Side-chain changes in a minibinder for a VapC family toxin

An arginine stood at the entrance to a short strand of the target, offering a positive tip, a long aliphatic stem and a backbone available for pairing. The target was a type II toxin-antitoxin system VapC family toxin from an Acidobacteriota bacterium, and its partner was a 75-residue minibinder. All structures and binding outcomes here were computed, and none was measured.

Target sequence: MDEGRVRAVTSALTLLETLVVPYRNTDVSLAARYEKLLTESRGLQLIEIDRPLLRHAAQLRAVAGVKTPDALQLAAGMIGGCKVFLTHDRKLPPIGGLHVLQLGSYL

Starting binder: SLSRKDEERIVDRLIKFYNENKHLSSEEFIRRLFSFLLELSEEFPVSFLYFVKANEKGPPDVGVGFRAKGEEDDN

Co-folded model of the target and the binder:
């Protein structure tokens, strides 16, 4: 098992987005399993939402009119140097410098 | 740097993964996704950025991006 190597990262937004359903359903066990999965899996890192990320997300909201969760995703991809970003969210527009692919087009 | 051929293979693998697992619950999909991303990063010189939004039923909403690990274009 590889130690200390980060192979995948996600924004802390993902923690929010995984916990909504279990909290809504008062499913404490599922909430705990999601948090453990996101914070204790080797090779995976949950990173903080910081000022550069927020600044980029604000620019995307201003220019493209995307809502905040989408803006954070796209900004993280851009700041992270991603060339390609696959999503099934049809509302995400193409953004310069990042090739956004819609999973629904391949079904 | 990441070759165009490797880029296309990674995209194909991600699409295949989604299609094979889109019938699962959000929890099971996410567990398999994490294992899959780690496996894929061993096969290709890439690191991943991911997002998931868990749904009440069925698979999560997913976003996956990738980049070459620590390399610059040399062309």
């Amino acid at each position: 098992m590889d130690e200390g190597r980060v192979r995948a990262v996600t924004s802390a937004l993902t923690l929010l987005e995984t916990l909504v359903v279990p909290y809504r359903n008062t499913d404490v066990s599922l909430a705990a399993r999601y948090e453990k999965l996101l914070t204790e899996s080797r090779g995976l890192q949950l990173i903080e939402i910081d000022r550069p990320l927020l600044r980029h997300a604000a620019q995307l909201r201003a220019v493209a009119g995307v809502k905040t969760p989408d803006a954070l995703q796209l900004a993280a991809g851009m700041i992270g140097g991603c060339k390609v970003f696959l999503t099934h969210d049809r509302k995400l527009p193409p953004i310069g410098g990042l090739h956004v692919l819609q999973l629904g087009s391949y079904l | 740097s990441l070759s165009r051929k490797d880029e296309e293979r990674i995209v194909d693998r991600l699409i295949k993964f989604y299609n094979e697992n889109k019938h699962l619950s959000s929890e099971e999909f996410i567990r398999r996704l994490f294992s899959f991303l780690l496996e894929l990063s061993e096969e290709f010189p890439v690191s991943f950025l991911y997002f998931v939004k868990a749904n009440e039923k069925g698979p999560p909403d997913v976003g996956v991006g990738f980049r070459a690990k620590g390399e610059e274009d040399d062309n």

In the starting model, the binder's first strand paired with that arginine, R7, and with target V9, while its second strand ran along target K83 to H88. Its first helix covered target L86, and its second lay across target Y34 and L37. Each mutant was compared with the parent, meaning the best design up to that point. Mutations always refer to the binder.

Under I30E, interaction with the target was predicted to be strongly disfavoured. I30, in the second helix, had rested against target Y34, and with glutamate there the binder could not be placed reliably. The likely cost was burying a charge against an aromatic ring.

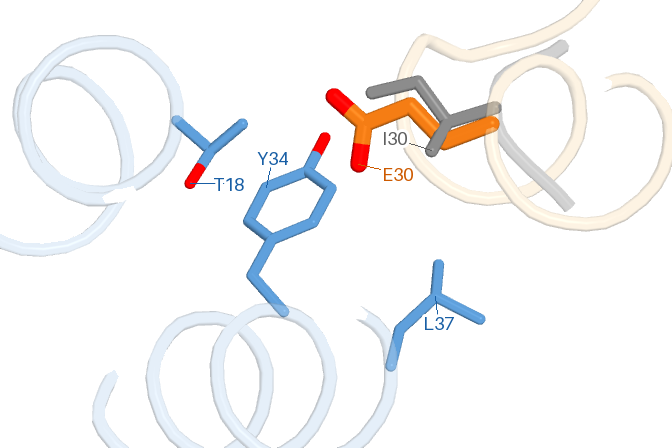
I30E overlaid on the parent's pose, with the old side chain gray, the new one orange, and target T18, Y34 and L37 blue. These views use one predicted model apiece and draw its polar contacts as dashes; the discussion ignores those that don't recur across predictions.

The computed outcome of S26H for engagement of the target was a loss. This second-helix serine had only grazed target Y34, whereas histidine reached target V21. Further along the helix, however, R31 left target L37, and binder L38 left target G43 and L44. The larger ring may have nudged the helix out of its seat.

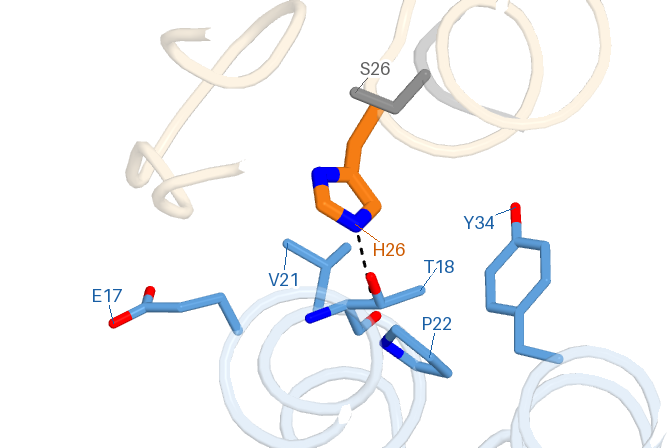
S26H beside target V21 and Y34.

Put simply, G63S/K69R made the modelled binder stick more tightly, and it became the parent. In the second strand, where glycine had made little contact, S63 hydrogen-bonded to target Q73 and T87 and leaned on F85. Loop residue R69 lay against target R7 despite their like charges. The new hydrogen bonds offered a plausible explanation, but neither mutation was tested alone.

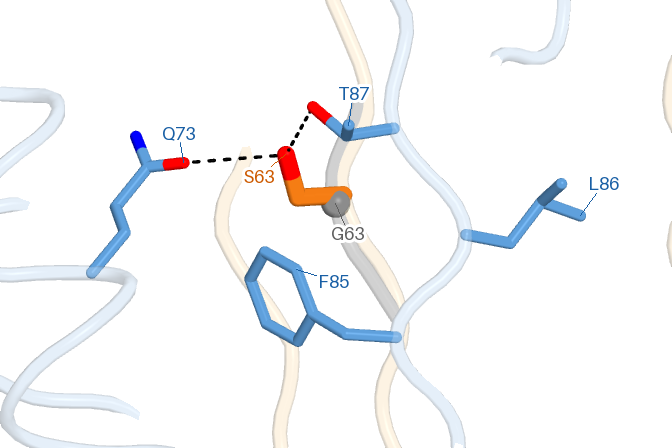
G63S among target Q73, F85, L86 and T87.

As a variant of this new parent, L49R/R69K was a weaker predicted binder. In the first strand, R49 kept leucine's contact with target C82 and traded A76 for V9, bringing a charge into a mostly nonpolar patch. K69 stopped packing against target R7 but stayed near its charge, and binder E56 lost its salt bridge to target R24. Either mutation could have been responsible.

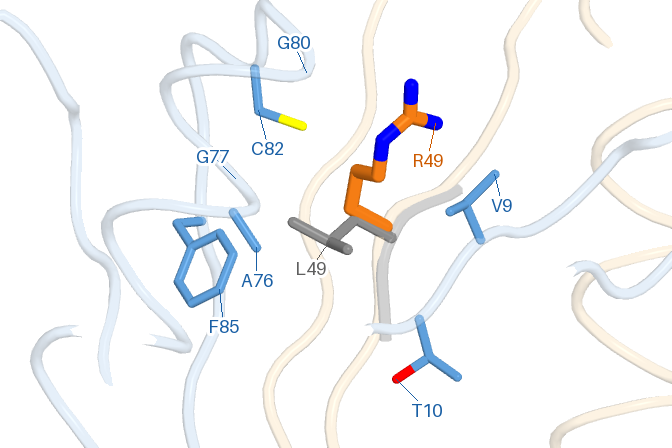
L49R near target V9, A76 and C82.

The L14M/Y50E mutant was expected to bind far less avidly than the parent, and no dependable complex emerged. L14, in the first helix, had touched target L86. Y50, in the first strand, had covered target A8 to T10 while bonding to that strand through its backbone. Replacing this ring with a charge seemed the harsher change, though the effects were not separated.

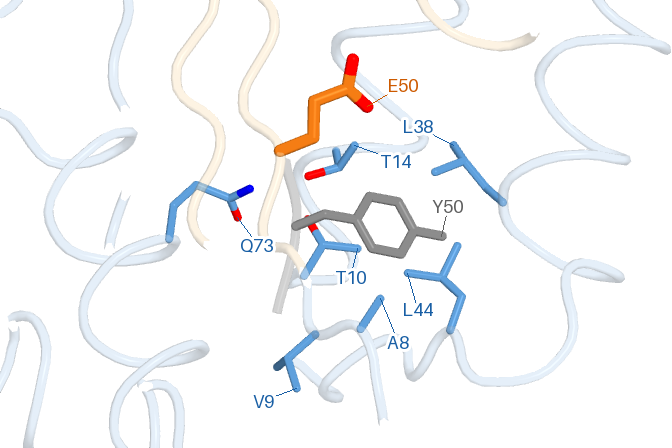
Y50E with target A8, V9, T10 and L44.

With E7D/Y50N, interaction was predicted to be heavily disfavoured, again without a trustworthy bound arrangement. In the parent, first-helix E7 formed a salt bridge with target K83, which the shorter aspartate might have struggled to reach. Asparagine at position 50 offered little of tyrosine's flat packing surface, so both mutations may have contributed.

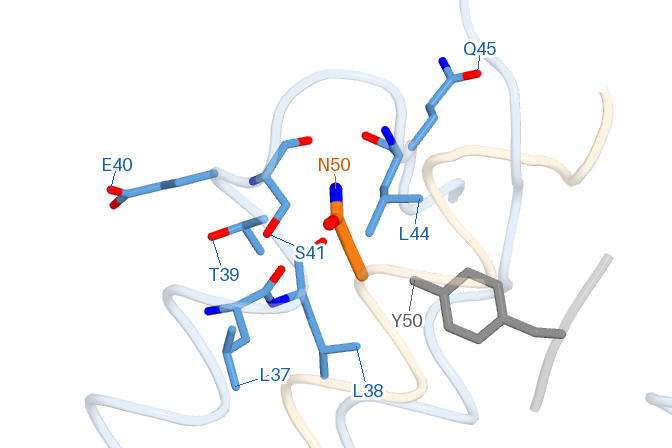
Y50N overlaid on the parent's pose, with target L37, L38, S41 and L44.

For F48D, the computed result was a large loss of engagement. First-strand F48 had paired its backbone with target R7 and V9 and rested on A8, and the mutant found no convincing placement. Aspartate is a poor strand former, so it probably undermined the pairing as well as removing the ring.

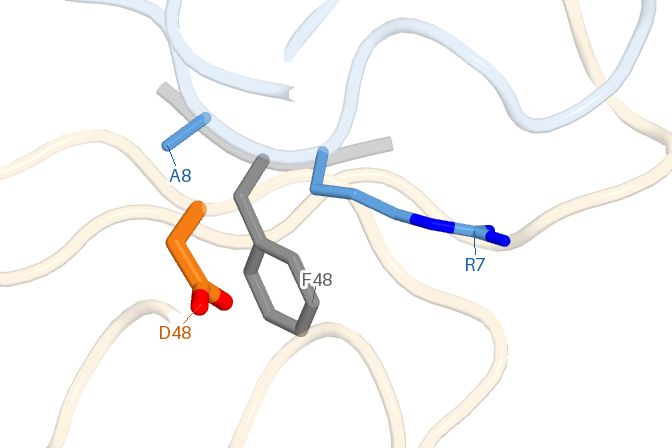
F48D beside target R7 and A8.

In short, L49Y/V64I left the modelled binder sticking about as before, and the parent was retained. Y49 spread over target V9, T10, Q73, A76, G77 and F85, but binder F51 lost its hold on A76 and F85, suggesting that the rings competed for space. In the second strand, I64 simply preserved valine's backbone bond to target L86.

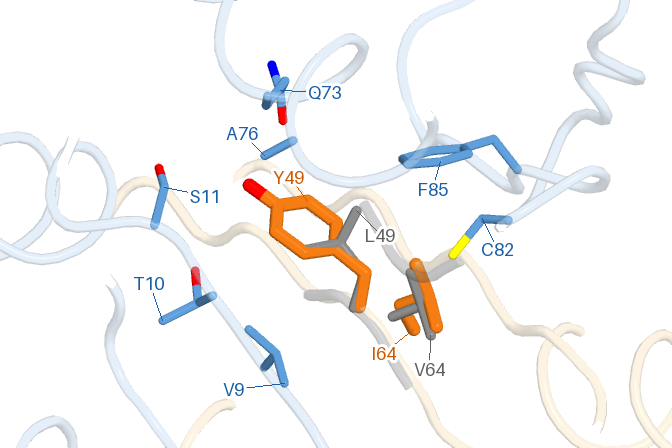
L49Y/V64I with target V9, Q73, A76 and F85.

Relative to the parent, Y18R/F51E was a much weaker predicted binder. First-helix Y18 had hydrogen-bonded to target H88 and lain against L103 and L107, whereas arginine merely brushed Y106. First-strand F51 had nestled among target L13, Q73, A76 and F85; glutamate kept only Q73 and approached the like charge of D70. The binder shifted, and the loss could not be assigned to either ring alone.

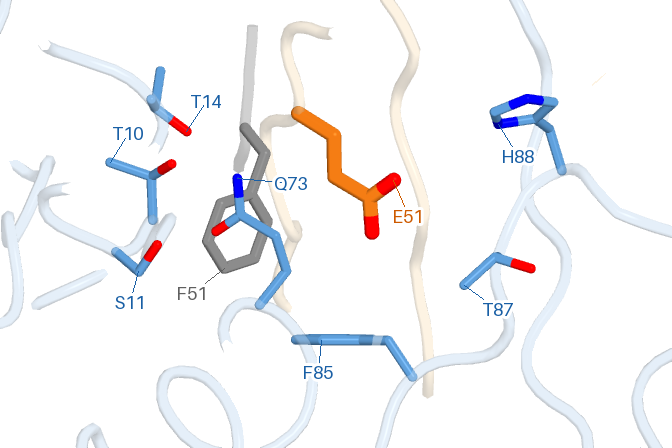
F51E near target S11, Q73 and F85.

The R31A mutant was expected to bind less avidly than the parent. This second-helix arginine sat close to target R33, so removing it should have eased repulsion. Yet it also lay against target L37, which alanine scarcely reached. That packing apparently mattered more than the unfavourable charge.

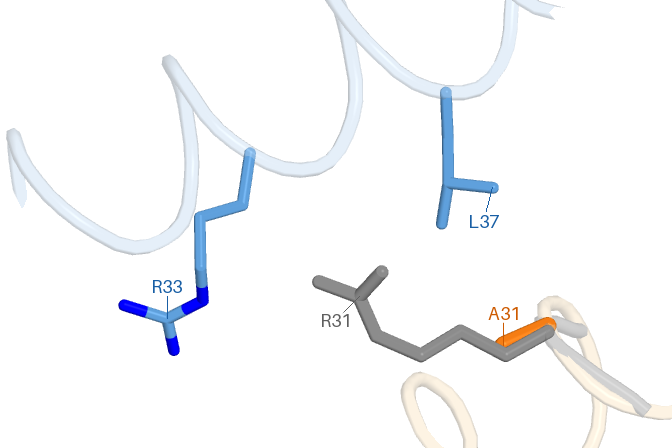
R31A opposite target R33 and L37.

Under S47I, interaction was predicted to be favoured, and the mutation joined G63S/K69R in the parent. Serine, early in the first strand, had hardly met target V6 and R7. Isoleucine settled against R7, and binder F51 gained contact with target S11. A branched, nonpolar side chain plausibly suited both the strand and the arginine's aliphatic stem.

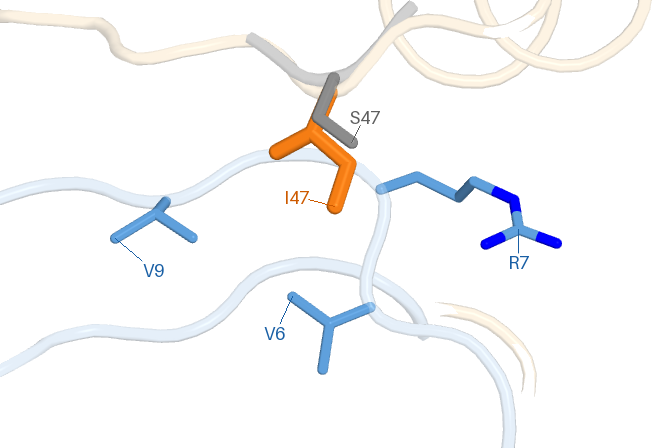
S47I alongside target V6, R7 and V9.

The computed outcome of K53F was a large loss. First-strand K53 had lain against target E17, but phenylalanine turned to D70, Q73 and F85. In the following binder loop, A54 lost its backbone bond to target E17 and its contact with Y34, while E56 lost its hydrogen bond to target N25. The new packing seemingly came at that loop's expense.

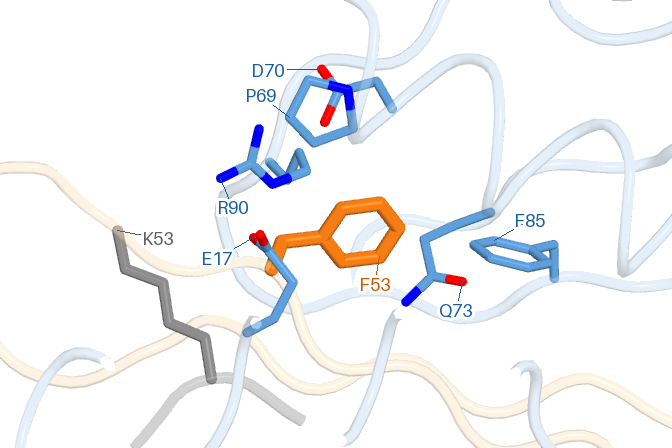
K53F, with the parent overlaid on the mutant's pose, near target E17, D70, Q73 and F85.

Put simply, L49Y alone made the modelled binder stick more tightly, and it was carried forward. Tyrosine kept leucine's contacts with target V9 and C82 and exchanged A76 for G77 and G80. Glycines leave a helix surface open, which probably suited a broad ring. The earlier neutral result with tyrosine included V64I and lacked S47I, so either difference might have mattered.

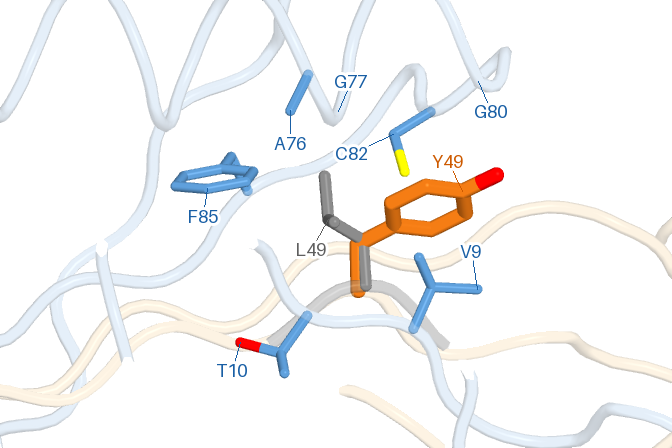
L49Y with target V9, G77, G80 and C82.

As a variant of that parent, Y49S was a weaker predicted binder. Serine only skimmed target V9, A76, G77 and C82, and neighbouring binder Y50 lost contact with target L44. This supported the idea that position 49 needed enough uncharged bulk to cover the patch.

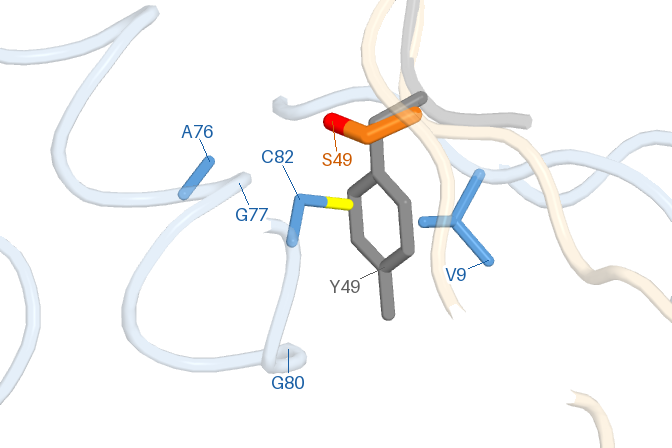
Y49S facing target V9, A76, G77 and C82.

The G65D mutant was expected to bind far less avidly than the parent. The second-strand glycine had lightly touched target C82, V84 and F85. Aspartate gained a salt bridge to target K83, but the binder moved, and its V11 came away from target L86 and L101. There may have been no room for this side chain in the original arrangement.

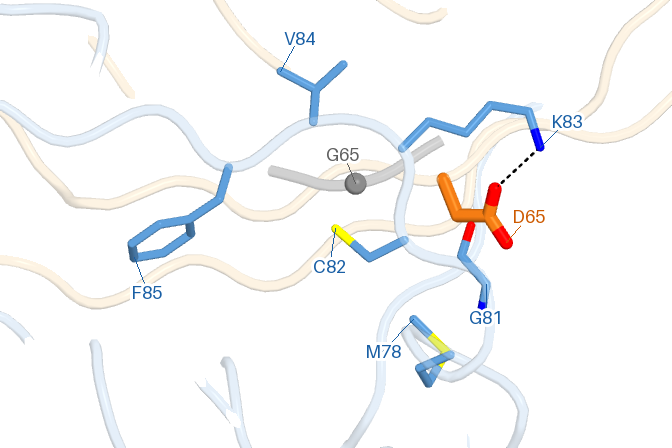
G65D among target C82, K83, V84 and F85.

Under L14V, interaction was predicted to be essentially unaffected, so leucine stayed. Both side chains reached target L86 from the first helix, suggesting that a smaller nonpolar residue was enough for this contact.

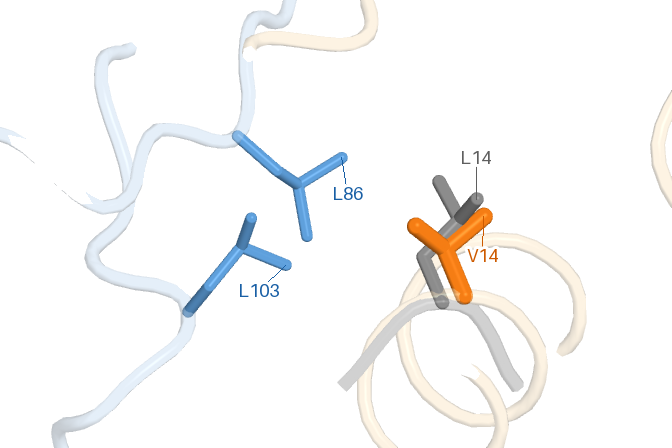
L14V near target L86 and L103.

For Y50L, the computed effect on engagement was a loss. Leucine maintained the backbone bonds to target V9 and T10 but gave up the ring's packing against A8, T10 and L44. Binder K53 and A54 also lost their contacts with target E17. Being nonpolar was apparently insufficient without the ring's reach.

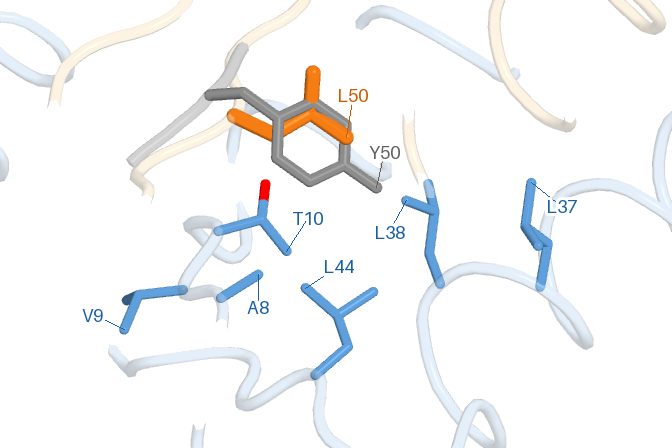
Y50L beside target A8, V9, T10 and L44.

Simply stated, K53F, tried on the parent now carrying Y49, made the modelled binder stick less tightly. The drop was milder than before. Phenylalanine retained target E17 and added P69 and Q73, while binder D61 stopped packing against target H88. These contacts did not clearly explain the result, though lysine's charge may have better suited the acidic neighbourhood.

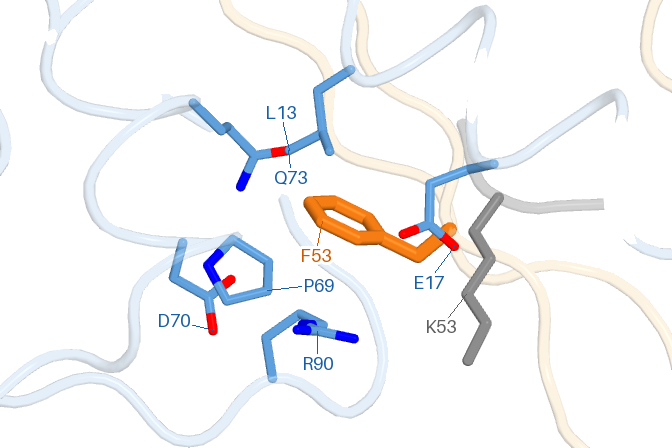
K53F with target E17, P69, D70 and Q73.

The Y50F mutant was expected to bind about as well as the parent and was not adopted. Phenylalanine reproduced tyrosine's packing against target A8, T10 and L44, along with its backbone bonds. Taken with the leucine result, this suggested that the ring mattered and the hydroxyl was dispensable.

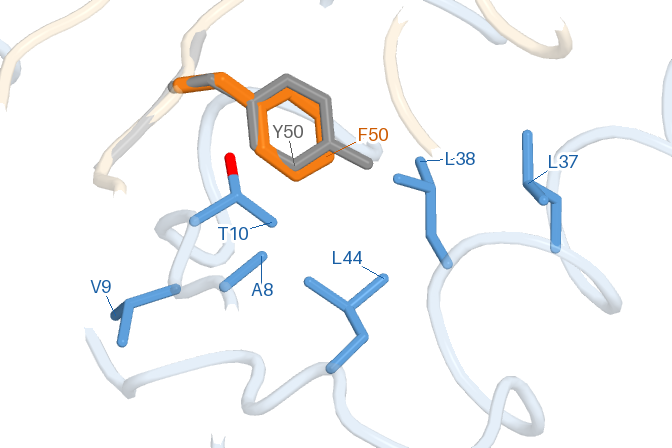
Y50F next to target A8, V9, T10 and L44.

The best design overall was S47I/L49Y/G63S/K69R, with a confidently modelled interface and far better predicted binding than the start.

Final binder: SLSRKDEERIVDRLIKFYNENKHLSSEEFIRRLFSFLLELSEEFPVIFYYFVKANEKGPPDVSVGFRARGEEDDN

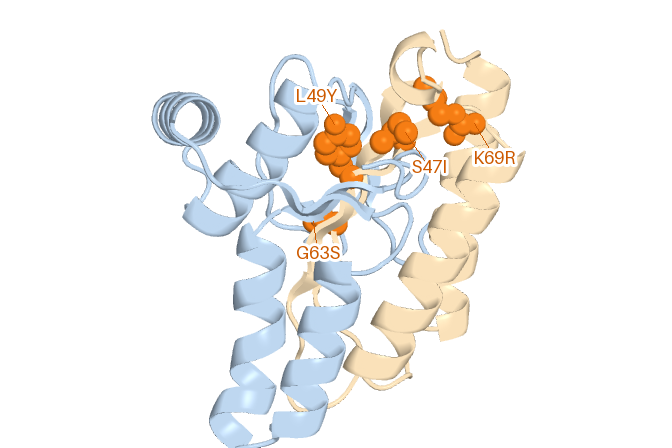
The final complex, with the target pale blue, the binder pale orange, and the S47I/L49Y/G63S/K69R side chains as orange spheres.

Taken together, the predictions favoured a binder that paired its backbone with the target around V9 and L86 and covered the neighbouring surfaces. In the first strand, that meant nonpolar I47 against target R7, F48 holding the pairing, tyrosine at 49 over target G77 and G80, and tyrosine or phenylalanine at 50. Lysine was preferred to phenylalanine at 53, beside target E17. In the second strand, the models favoured glycine over aspartate at 65, and a small hydrogen-bonding serine at 63, introduced together with R69.

The binder's helices contributed mainly packing, with I30 against target Y34, a side chain longer than alanine at 31, and leucine or valine at 14. Its Y18 and F51 rings also looked worth keeping, although they were only changed together. Above all, the predictions argued against acidic residues at closely packed nonpolar positions, against shrinking the first strand's rings, and against larger side chains that won a local contact while dislodging the surrounding interface.